Scientist: A glutamate on a short helix near the target's N-terminus stands out in a site made mostly of loops. The target is 2-dehydro-3-deoxy-phosphogluconate aldolase from a freshwater metagenome, and the binder is a nanobody, numbered sequentially rather than by an antibody scheme.

The target sequence is: MTADTRLPITSVSEIAPQRIVPVLTIKSLDHVDAIASAVIKSGIKNIEVTLRTDVSLEALKKFAGYSELVVGVGSVKNRDDLSRAVDAGAVFAVSPGYMQEIGKLARELNVFYLPGVATSTEIMCAYSDGFEVLKFFPAEQLGGISTLSALAPVFPKVRFIPTGGINGKNVNDYLAKPFIAAVGGSWMFSGDLDLNNAAAVENAVLAAVKQVSSVGERS

The starting nanobody is: QVQLQESGGGLVQAGESLRLSCAASGGTFSNLKMGWFRQAPGKEREFVASIDSDGDTTYAMDFVKGRFTISRDNSKNTLYLQMNSLKPEDTAVYYCAARLLVSYDGDDPNKNYWGQGTQVTVSS

Predicted structure:
Amino acid sequence: MTADTRLPITSVSEIAPQRIVPVLTIKSLDHVDAIASAVIKSGIKNIEVTLRTDVSLEALKKFAGYSELVVGVGSVKNRDDLSRAVDAGAVFAVSPGYMQEIGKLARELNVFYLPGVATSTEIMCAYSDGFEVLKFFPAEQLGGISTLSALAPVFPKVRFIPTGGINGKNVNDYLAKPFIAAVGGSWMFSGDLDLNNAAAVENAVLAAVKQVSSVGERS
Amino acid sequence: QVQLQESGGGLVQAGESLRLSCAASGGTFSNLKMGWFRQAPGKEREFVASIDSDGDTTYAMDFVKGRFTISRDNSKNTLYLQMNSLKPEDTAVYYCAARLLVSYDGDDPNKNYWGQGTQVTVSS
Repeated sequence: MTADTRLPITSVSEIAPQRIVPVLTIKSLDHVDAIASAVIKSGIKNIEVTLRTDVSLEALKKFAGYSELVVGVGSVKNRDDLSRAVDAGAVFAVSPGYMQEIGKLARELNVFYLPGVATSTEIMCAYSDGFEVLKFFPAEQLGGISTLSALAPVFPKVRFIPTGGINGKNVNDYLAKPFIAAVGGSWMFSGDLDLNNAAAVENAVLAAVKQVSSVGERS
Repeated sequence: QVQLQESGGGLVQAGESLRLSCAASGGTFSNLKMGWFRQAPGKEREFVASIDSDGDTTYAMDFVKGRFTISRDNSKNTLYLQMNSLKPEDTAVYYCAARLLVSYDGDDPNKNYWGQGTQVTVSS
């Protein structure tokens, strides 16, 4: 059981009510506090921390220390990745693909799991195992909205979280579609942004929120 | 501040039924995800079942599937746990739990509100 006494997360709306999942690879622990503060103040209140650097697990643990954040792990590729991330405080987990053994462990640990898919066969496999919200990754390289618009009618109970190439220019095109639960991305943390400047980080995250809040996704 | 009060516990024989209630106050009930946990003597508190704020989506652990039913009545601000076919291993203190939806400004999305617990004892 993650956090032993936590009521399980069973829907994306419990993670991302503003329909944004910020996806971040942390290269320096010095950046954690400014990012956490910005995400909390913006009202997003969730973050997906990838397991791509030597400091990733420690960064995840630091983010999990912020009681106002719903903290998840990304880039989960095996059972050990999931176990270590849950021990560090992750309450949701995201894989770039789908491996059944990871999904089974996530259920045992009461961790909300978002498998990644790129093809109809992968959607069929994940759906048959009970996963109805799926990461579509890498979204833009796979054809983005055009591809998802072809897939979604075949899978009417599936909702997608496209990730990969999402930015301010295309985010609302995705969120306008009824089969999109949320978007994943890192565009608010562009390479020009000084991650040590808390005010700049806050402004960047708020800009992303304002852009998305103009879309009536629950109309 | 959300407050929770359980009732309905007691001593029953194996095979009998018992219904737990949890009255909620001090907040908007329809904004709460709710559930039941239990703690047997010498064991850690464990999740039993949860129900979403709309009452339509439930989740329960395998060890109680088919025997326990979680429900809620939003007009009465009350959560229920119907426990059928009780076994001695179901003996525990049962806790009502609630978590606010993350959409509220200033709220801690990870915080559970807890009741005081109600004792269920199942004798063989």

Colleague: All the structures and outcomes here are computed, not measured. That glutamate, Glu14, forms salt bridges with the nanobody's Lys33 and Arg99. The framework lies against target residues Thr5 to Pro8, while CDR3 reaches target Lys45 and Ser67 to Val70.

Scientist: What do Ser103Thr and Asn112Val do in CDR3?

Colleague: They are predicted to be beneficial, so this variant becomes the parent, the design that mutations are added to and compared with. Ser103 has no steady contact, while Thr103 grazes target Lys45. Val112 trades a hydrogen bond to the backbone of target Thr5 for light contact with Met1, Thr5, Arg6 and Leu7. Binder Arg99 gains packing on Leu7, but binder Asn110 loses bonds to target Arg6 and Ser67. These contacts don't clearly explain the gain or single out either mutation.

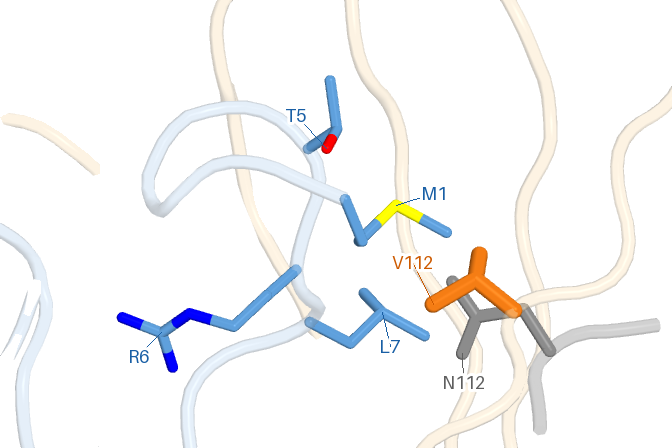
Asn112Val beside target Met1, Thr5, Arg6 and Leu7, with the old side chain gray, the new one orange and target residues blue. Throughout, dashed lines are the polar contacts of just the one model drawn; only those that persist from model to model count as bonds in the text.

Scientist: What about Arg99Glu with Tyr104Leu, in the same loop?

Colleague: That variant is predicted to bind far worse. In the parent, Arg99 bonds to the backbone of target Leu7, rests against that residue and pairs with Glu14, while Tyr104 only brushes target Lys45 and Glu68. The variant cannot be placed reliably, so its contacts are unknown. Repulsion between the new glutamate and Glu14 is a plausible contributor.

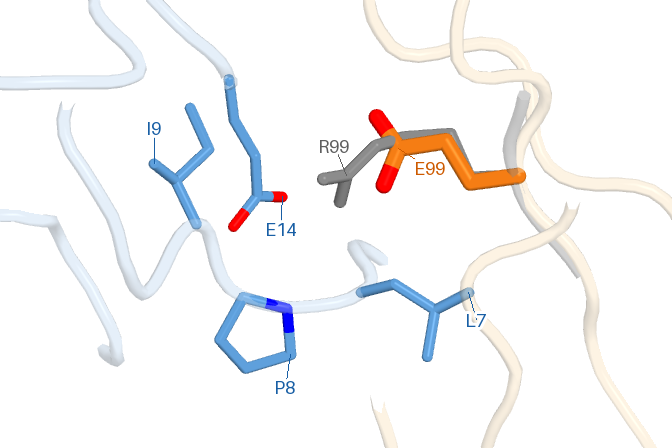
Arg99Glu laid onto the parent's pose, with target Leu7, Pro8, Ile9 and Glu14.

Scientist: And Tyr104Pro alone?

Colleague: It is predicted to be neutral, and the parent stays. Proline keeps the faint contact with target Lys45 and drops the one with Glu68, suggesting that the aromatic ring contributes little.

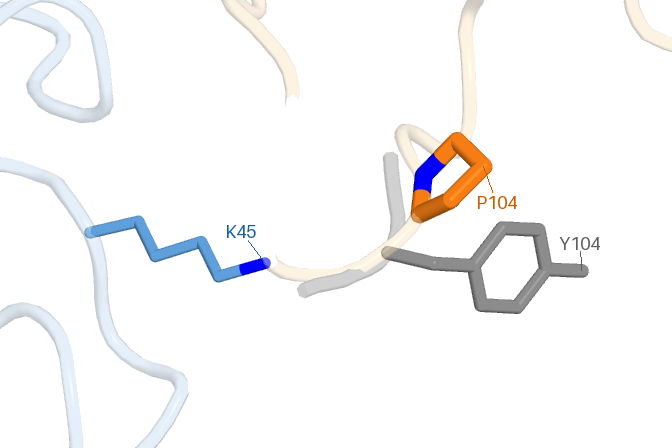
Tyr104Pro near target Lys45.

Scientist: Suppose Val102Pro and Tyr104Pro come together.

Colleague: The pair is superior by the score, and both are carried forward. Val102 has no lasting contact, but Pro102 settles against target Ser13, Glu14 and Pro17, and Pro104 now meets target Pro17, Gln18 and Gly43. The backbone of binder Gly106 switches its hydrogen bond from target Glu68 to Lys45. Since Tyr104Pro alone changes little, Val102Pro appears to make the difference, at least alongside it. Proline restricts the backbone, which may hold CDR3 in a shape that fits the helix end.

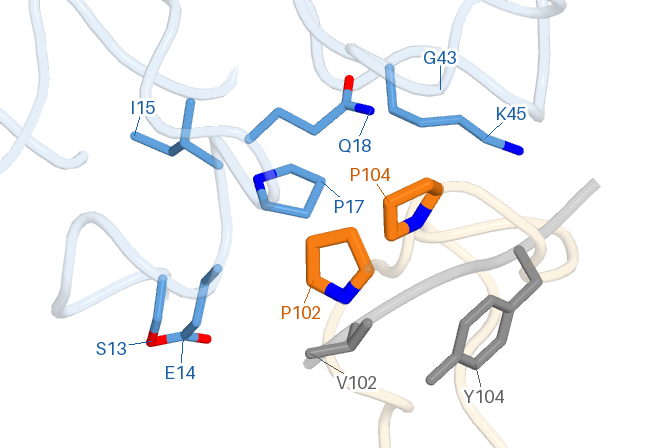
Val102Pro and Tyr104Pro, with the old binder laid onto the new pose, near target Ser13, Glu14, Pro17, Gln18 and Gly43.

Scientist: How does Asp52Arg in CDR2 fare with Pro109His in CDR3?

Colleague: The combination is predicted to be strongly deleterious. Asp52 only skims target Thr10, whereas Arg52 bonds to Ser13 and forms a salt bridge with Glu14. His109 lies against target Lys45 and Glu68, giving up the proline's contact with Val70. Meanwhile binder Arg99 loses its hold on target Leu7, and binder Pro104 leaves Pro17. Those losses may outweigh the new polar contacts.

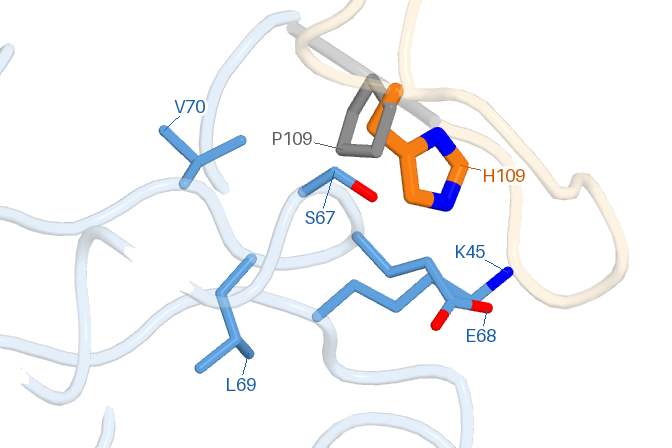
Pro109His with target Lys45 and Ser67 to Val70.

Scientist: What happens with Ala97Tyr, at the base of CDR3?

Colleague: It is far inferior by the score. The alanine's methyl group sits against target Leu7, and with tyrosine no dependable pose emerges. The likely reason is too little room for a large ring.

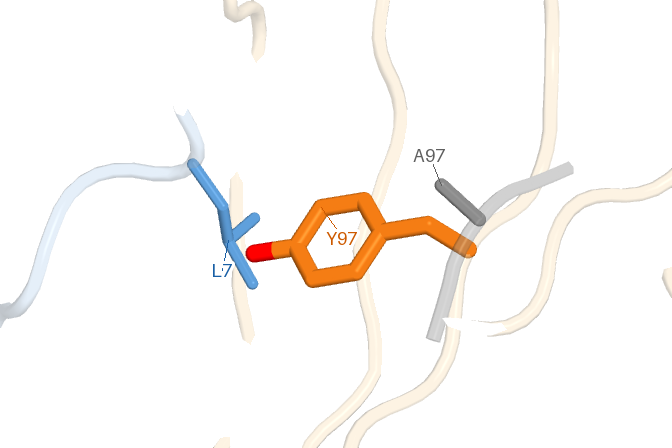
Ala97Tyr beside target Leu7.

Scientist: And Gly106His with Asn110Phe, further along the nanobody's loop?

Colleague: This variant is predicted to bind much worse. His106 keeps the backbone bond to target Lys45. Phe110 reaches target Val70 and Val91, but cannot make the asparagine's hydrogen bonds to the backbone of Ser67 and Leu69. Binder Asp107 also comes close to the like-charged target Glu68. Hydrophobic contact may be a poor substitute for those bonds, though neither mutation is isolated.

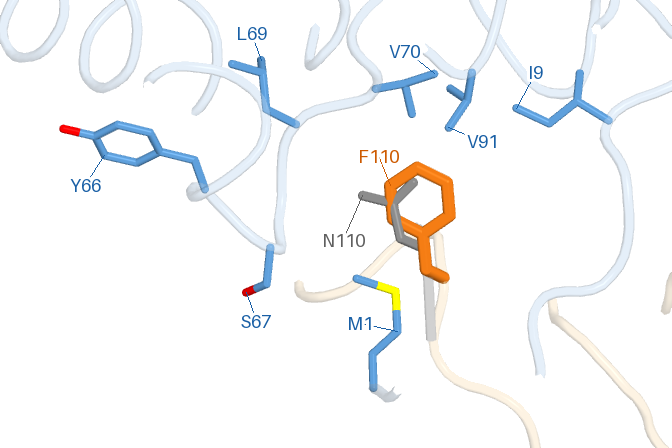
Asn110Phe among target residues including Ser67, Leu69, Val70 and Val91.

Scientist: What does Gly106Thr do by itself?

Colleague: It is predicted to bind better, and becomes the parent. Residue 106 keeps its backbone bond to target Lys45, and the gains lie elsewhere. Binder Pro102 adds packing on target Ile15 and Val70, and the Pro104 backbone bonds to Lys45, although binder Ala97 loses contact with Leu7 and binder Tyr59 with the target's own Asn110. Threonine is less flexible than glycine, so it may help by shaping the loop.

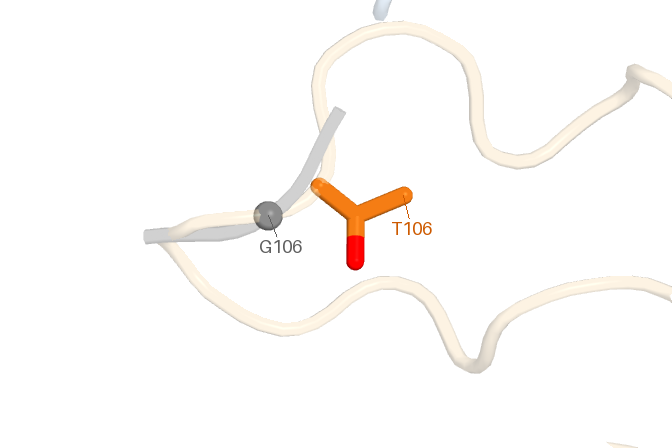
Gly106Thr, with no target residue close enough to be drawn.

Scientist: How about Asp52Thr in CDR2 and Asp107Tyr in CDR3?

Colleague: Together they are predicted to be highly deleterious. Residue 52 merely shifts a glancing contact from target Ser11 to Thr10. Asp107 lightly touches target Lys45, Ser67 and Glu68, whereas Tyr107 bonds to the Glu14 backbone and leans on Val70. Binder Leu101 loses its packing on Glu14, Pro102 on Ile15 and Lys33 on Leu7. The tyrosine may be displacing its neighbours, but Thr52 could share the blame.

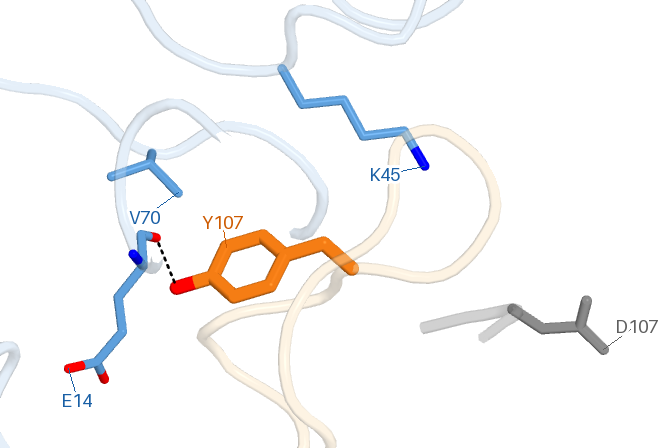
Asp107Tyr, with the old binder laid onto the new pose, near target Glu14, Lys45 and Val70.

Scientist: What is the effect of Arg99Ile?

Colleague: By the score it is far inferior to the parent. Isoleucine still packs against target Leu7, but the salt bridge to Glu14 and the bonds to the Leu7 and Pro8 backbone disappear. Binder Pro102 also loses target Ile15 and Pro17. As a single mutation, this suggests that the position needs arginine's charged, hydrogen-bonding tip as well as its greasy stem.

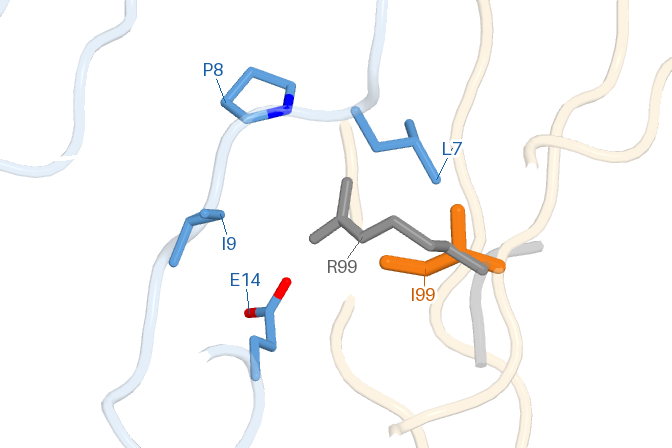
Arg99Ile with target Leu7, Pro8, Ile9 and Glu14.

Scientist: And Asp54Gly in CDR2 with Asp108Gly in CDR3?

Colleague: Predicted binding is much worse. Residue 54 has no stable contact in either form. Asp108 rests on target Ser67, while Gly108 only grazes Glu68, and binder Pro102 and Pro104 lose target Ile15 and Gly43 respectively. The glycines may loosen their loops, though their effects can't be separated.

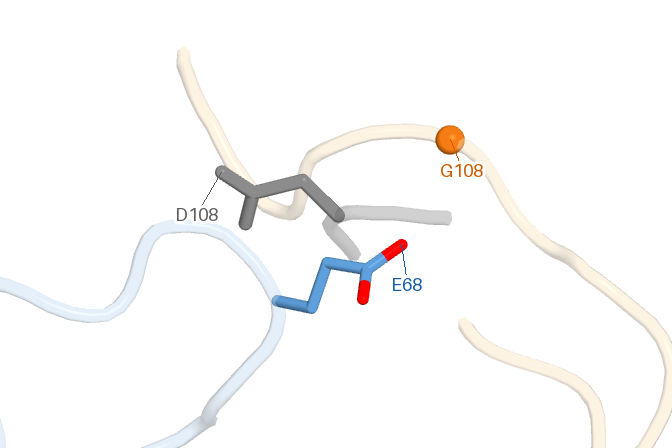
Asp108Gly, with the old binder laid onto the new pose, near target Glu68.

Scientist: What comes of Thr57Tyr in CDR2 plus Thr106Asn?

Colleague: They are predicted to be neutral and are not kept. Tyr57 turns a light touch on target Thr10 into packing, and Asn106 retains the backbone bond to Lys45. Binder Asp108 and Asn110 lose contacts with target Ser67, so gains and losses may cancel.

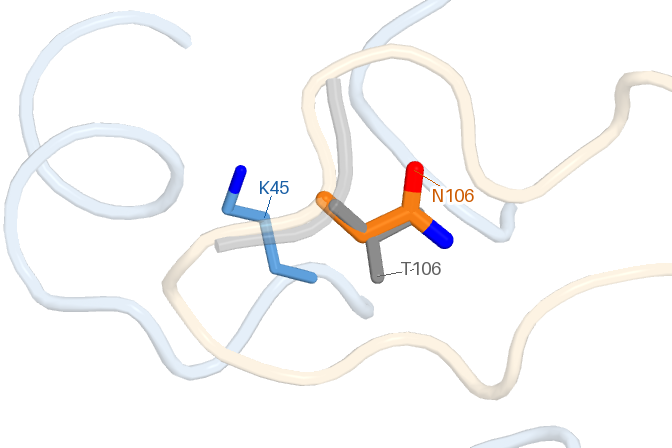
Thr106Asn near target Lys45.

Scientist: How do Thr106Leu and Asn110Arg compare?

Colleague: That variant is inferior by the score. Leu106 preserves the backbone bond to target Lys45. Arg110 bonds to the backbone of target Ala64 and Tyr66 instead of Ser67 and Leu69, while binder Leu101 loses Glu14 and Pro102 loses Ile15 and Val70. The longer arginine may shift the loop, though the leucine could contribute too.

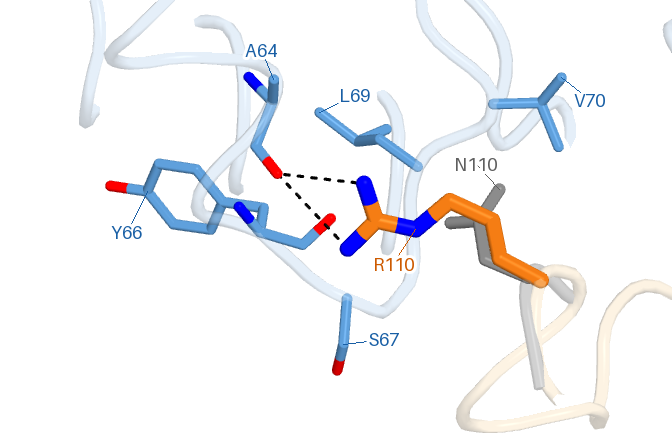
Asn110Arg with target Ala64, Tyr66, Ser67, Leu69 and Val70.

Scientist: And Asp107Ser with Pro109Val?

Colleague: The score is about level, so the parent is unchanged. Ser107 replaces faint contacts with a backbone bond to target Ser67. Val109 keeps the proline's packing on target Glu68 and Val70, adds Leu69, and bonds backbone to backbone with Ser67. Binder Pro102 loses Ile15, and Pro104 loses Gln18 and its bond to Lys45, which perhaps offsets those additions.

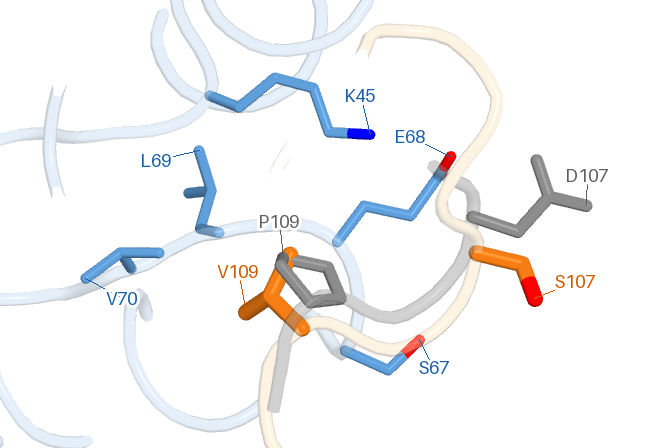
Pro109Val and Asp107Ser with target Lys45 and Ser67 to Val70.

Scientist: Which design is best overall?

Colleague: The one carrying Val102Pro, Ser103Thr, Tyr104Pro, Gly106Thr and Asn112Val. It is predicted to bind far better than the start, with a confidently modelled interface.

Its sequence is: QVQLQESGGGLVQAGESLRLSCAASGGTFSNLKMGWFRQAPGKEREFVASIDSDGDTTYAMDFVKGRFTISRDNSKNTLYLQMNSLKPEDTAVYYCAARLLPTPDTDDPNKVYWGQGTQVTVSS

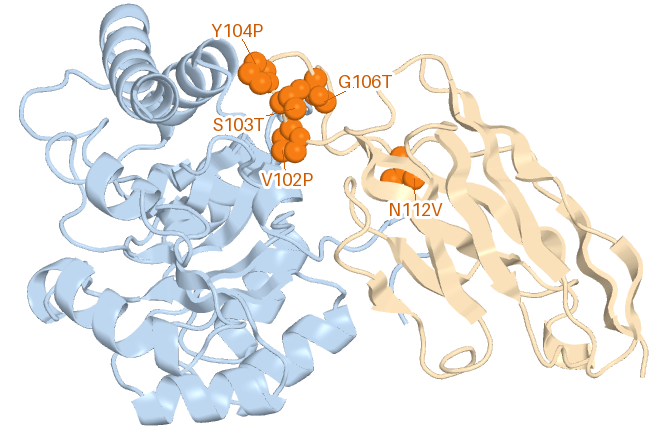
The final complex, with the target pale blue, the binder pale orange and side chains that differ from the start as orange spheres.

Scientist: So what does this target want from a binder?

Colleague: The predictions favor arginine at binder position 99, working beside Lys33 to pair with target Glu14 and bond to the backbone around Leu7 and Pro8. The binder's aromatic Phe37, Phe47, Tyr59 and Trp114 cover that N-terminal stretch, and small alanine is preferred to tyrosine at 97.

They also favor a restrained CDR3, with prolines at 102 and 104 against the helix end and neighbouring loops, and threonine over glycine at 106, where asparagine also seems tolerated. Facing target Ser67 to Val70, they favor Asp108, a compact nonpolar residue such as proline or valine at 109, and asparagine at 110 to bond to the backbone.

The changes to avoid are replacing Arg99 and crowding position 97. Less certainly, since they come in paired mutations, the predictions also disfavor large residues at 107 and 110, replacing Asp52, and new glycines in the loops. Extra contacts tend not to help when they cost the loop its existing fit.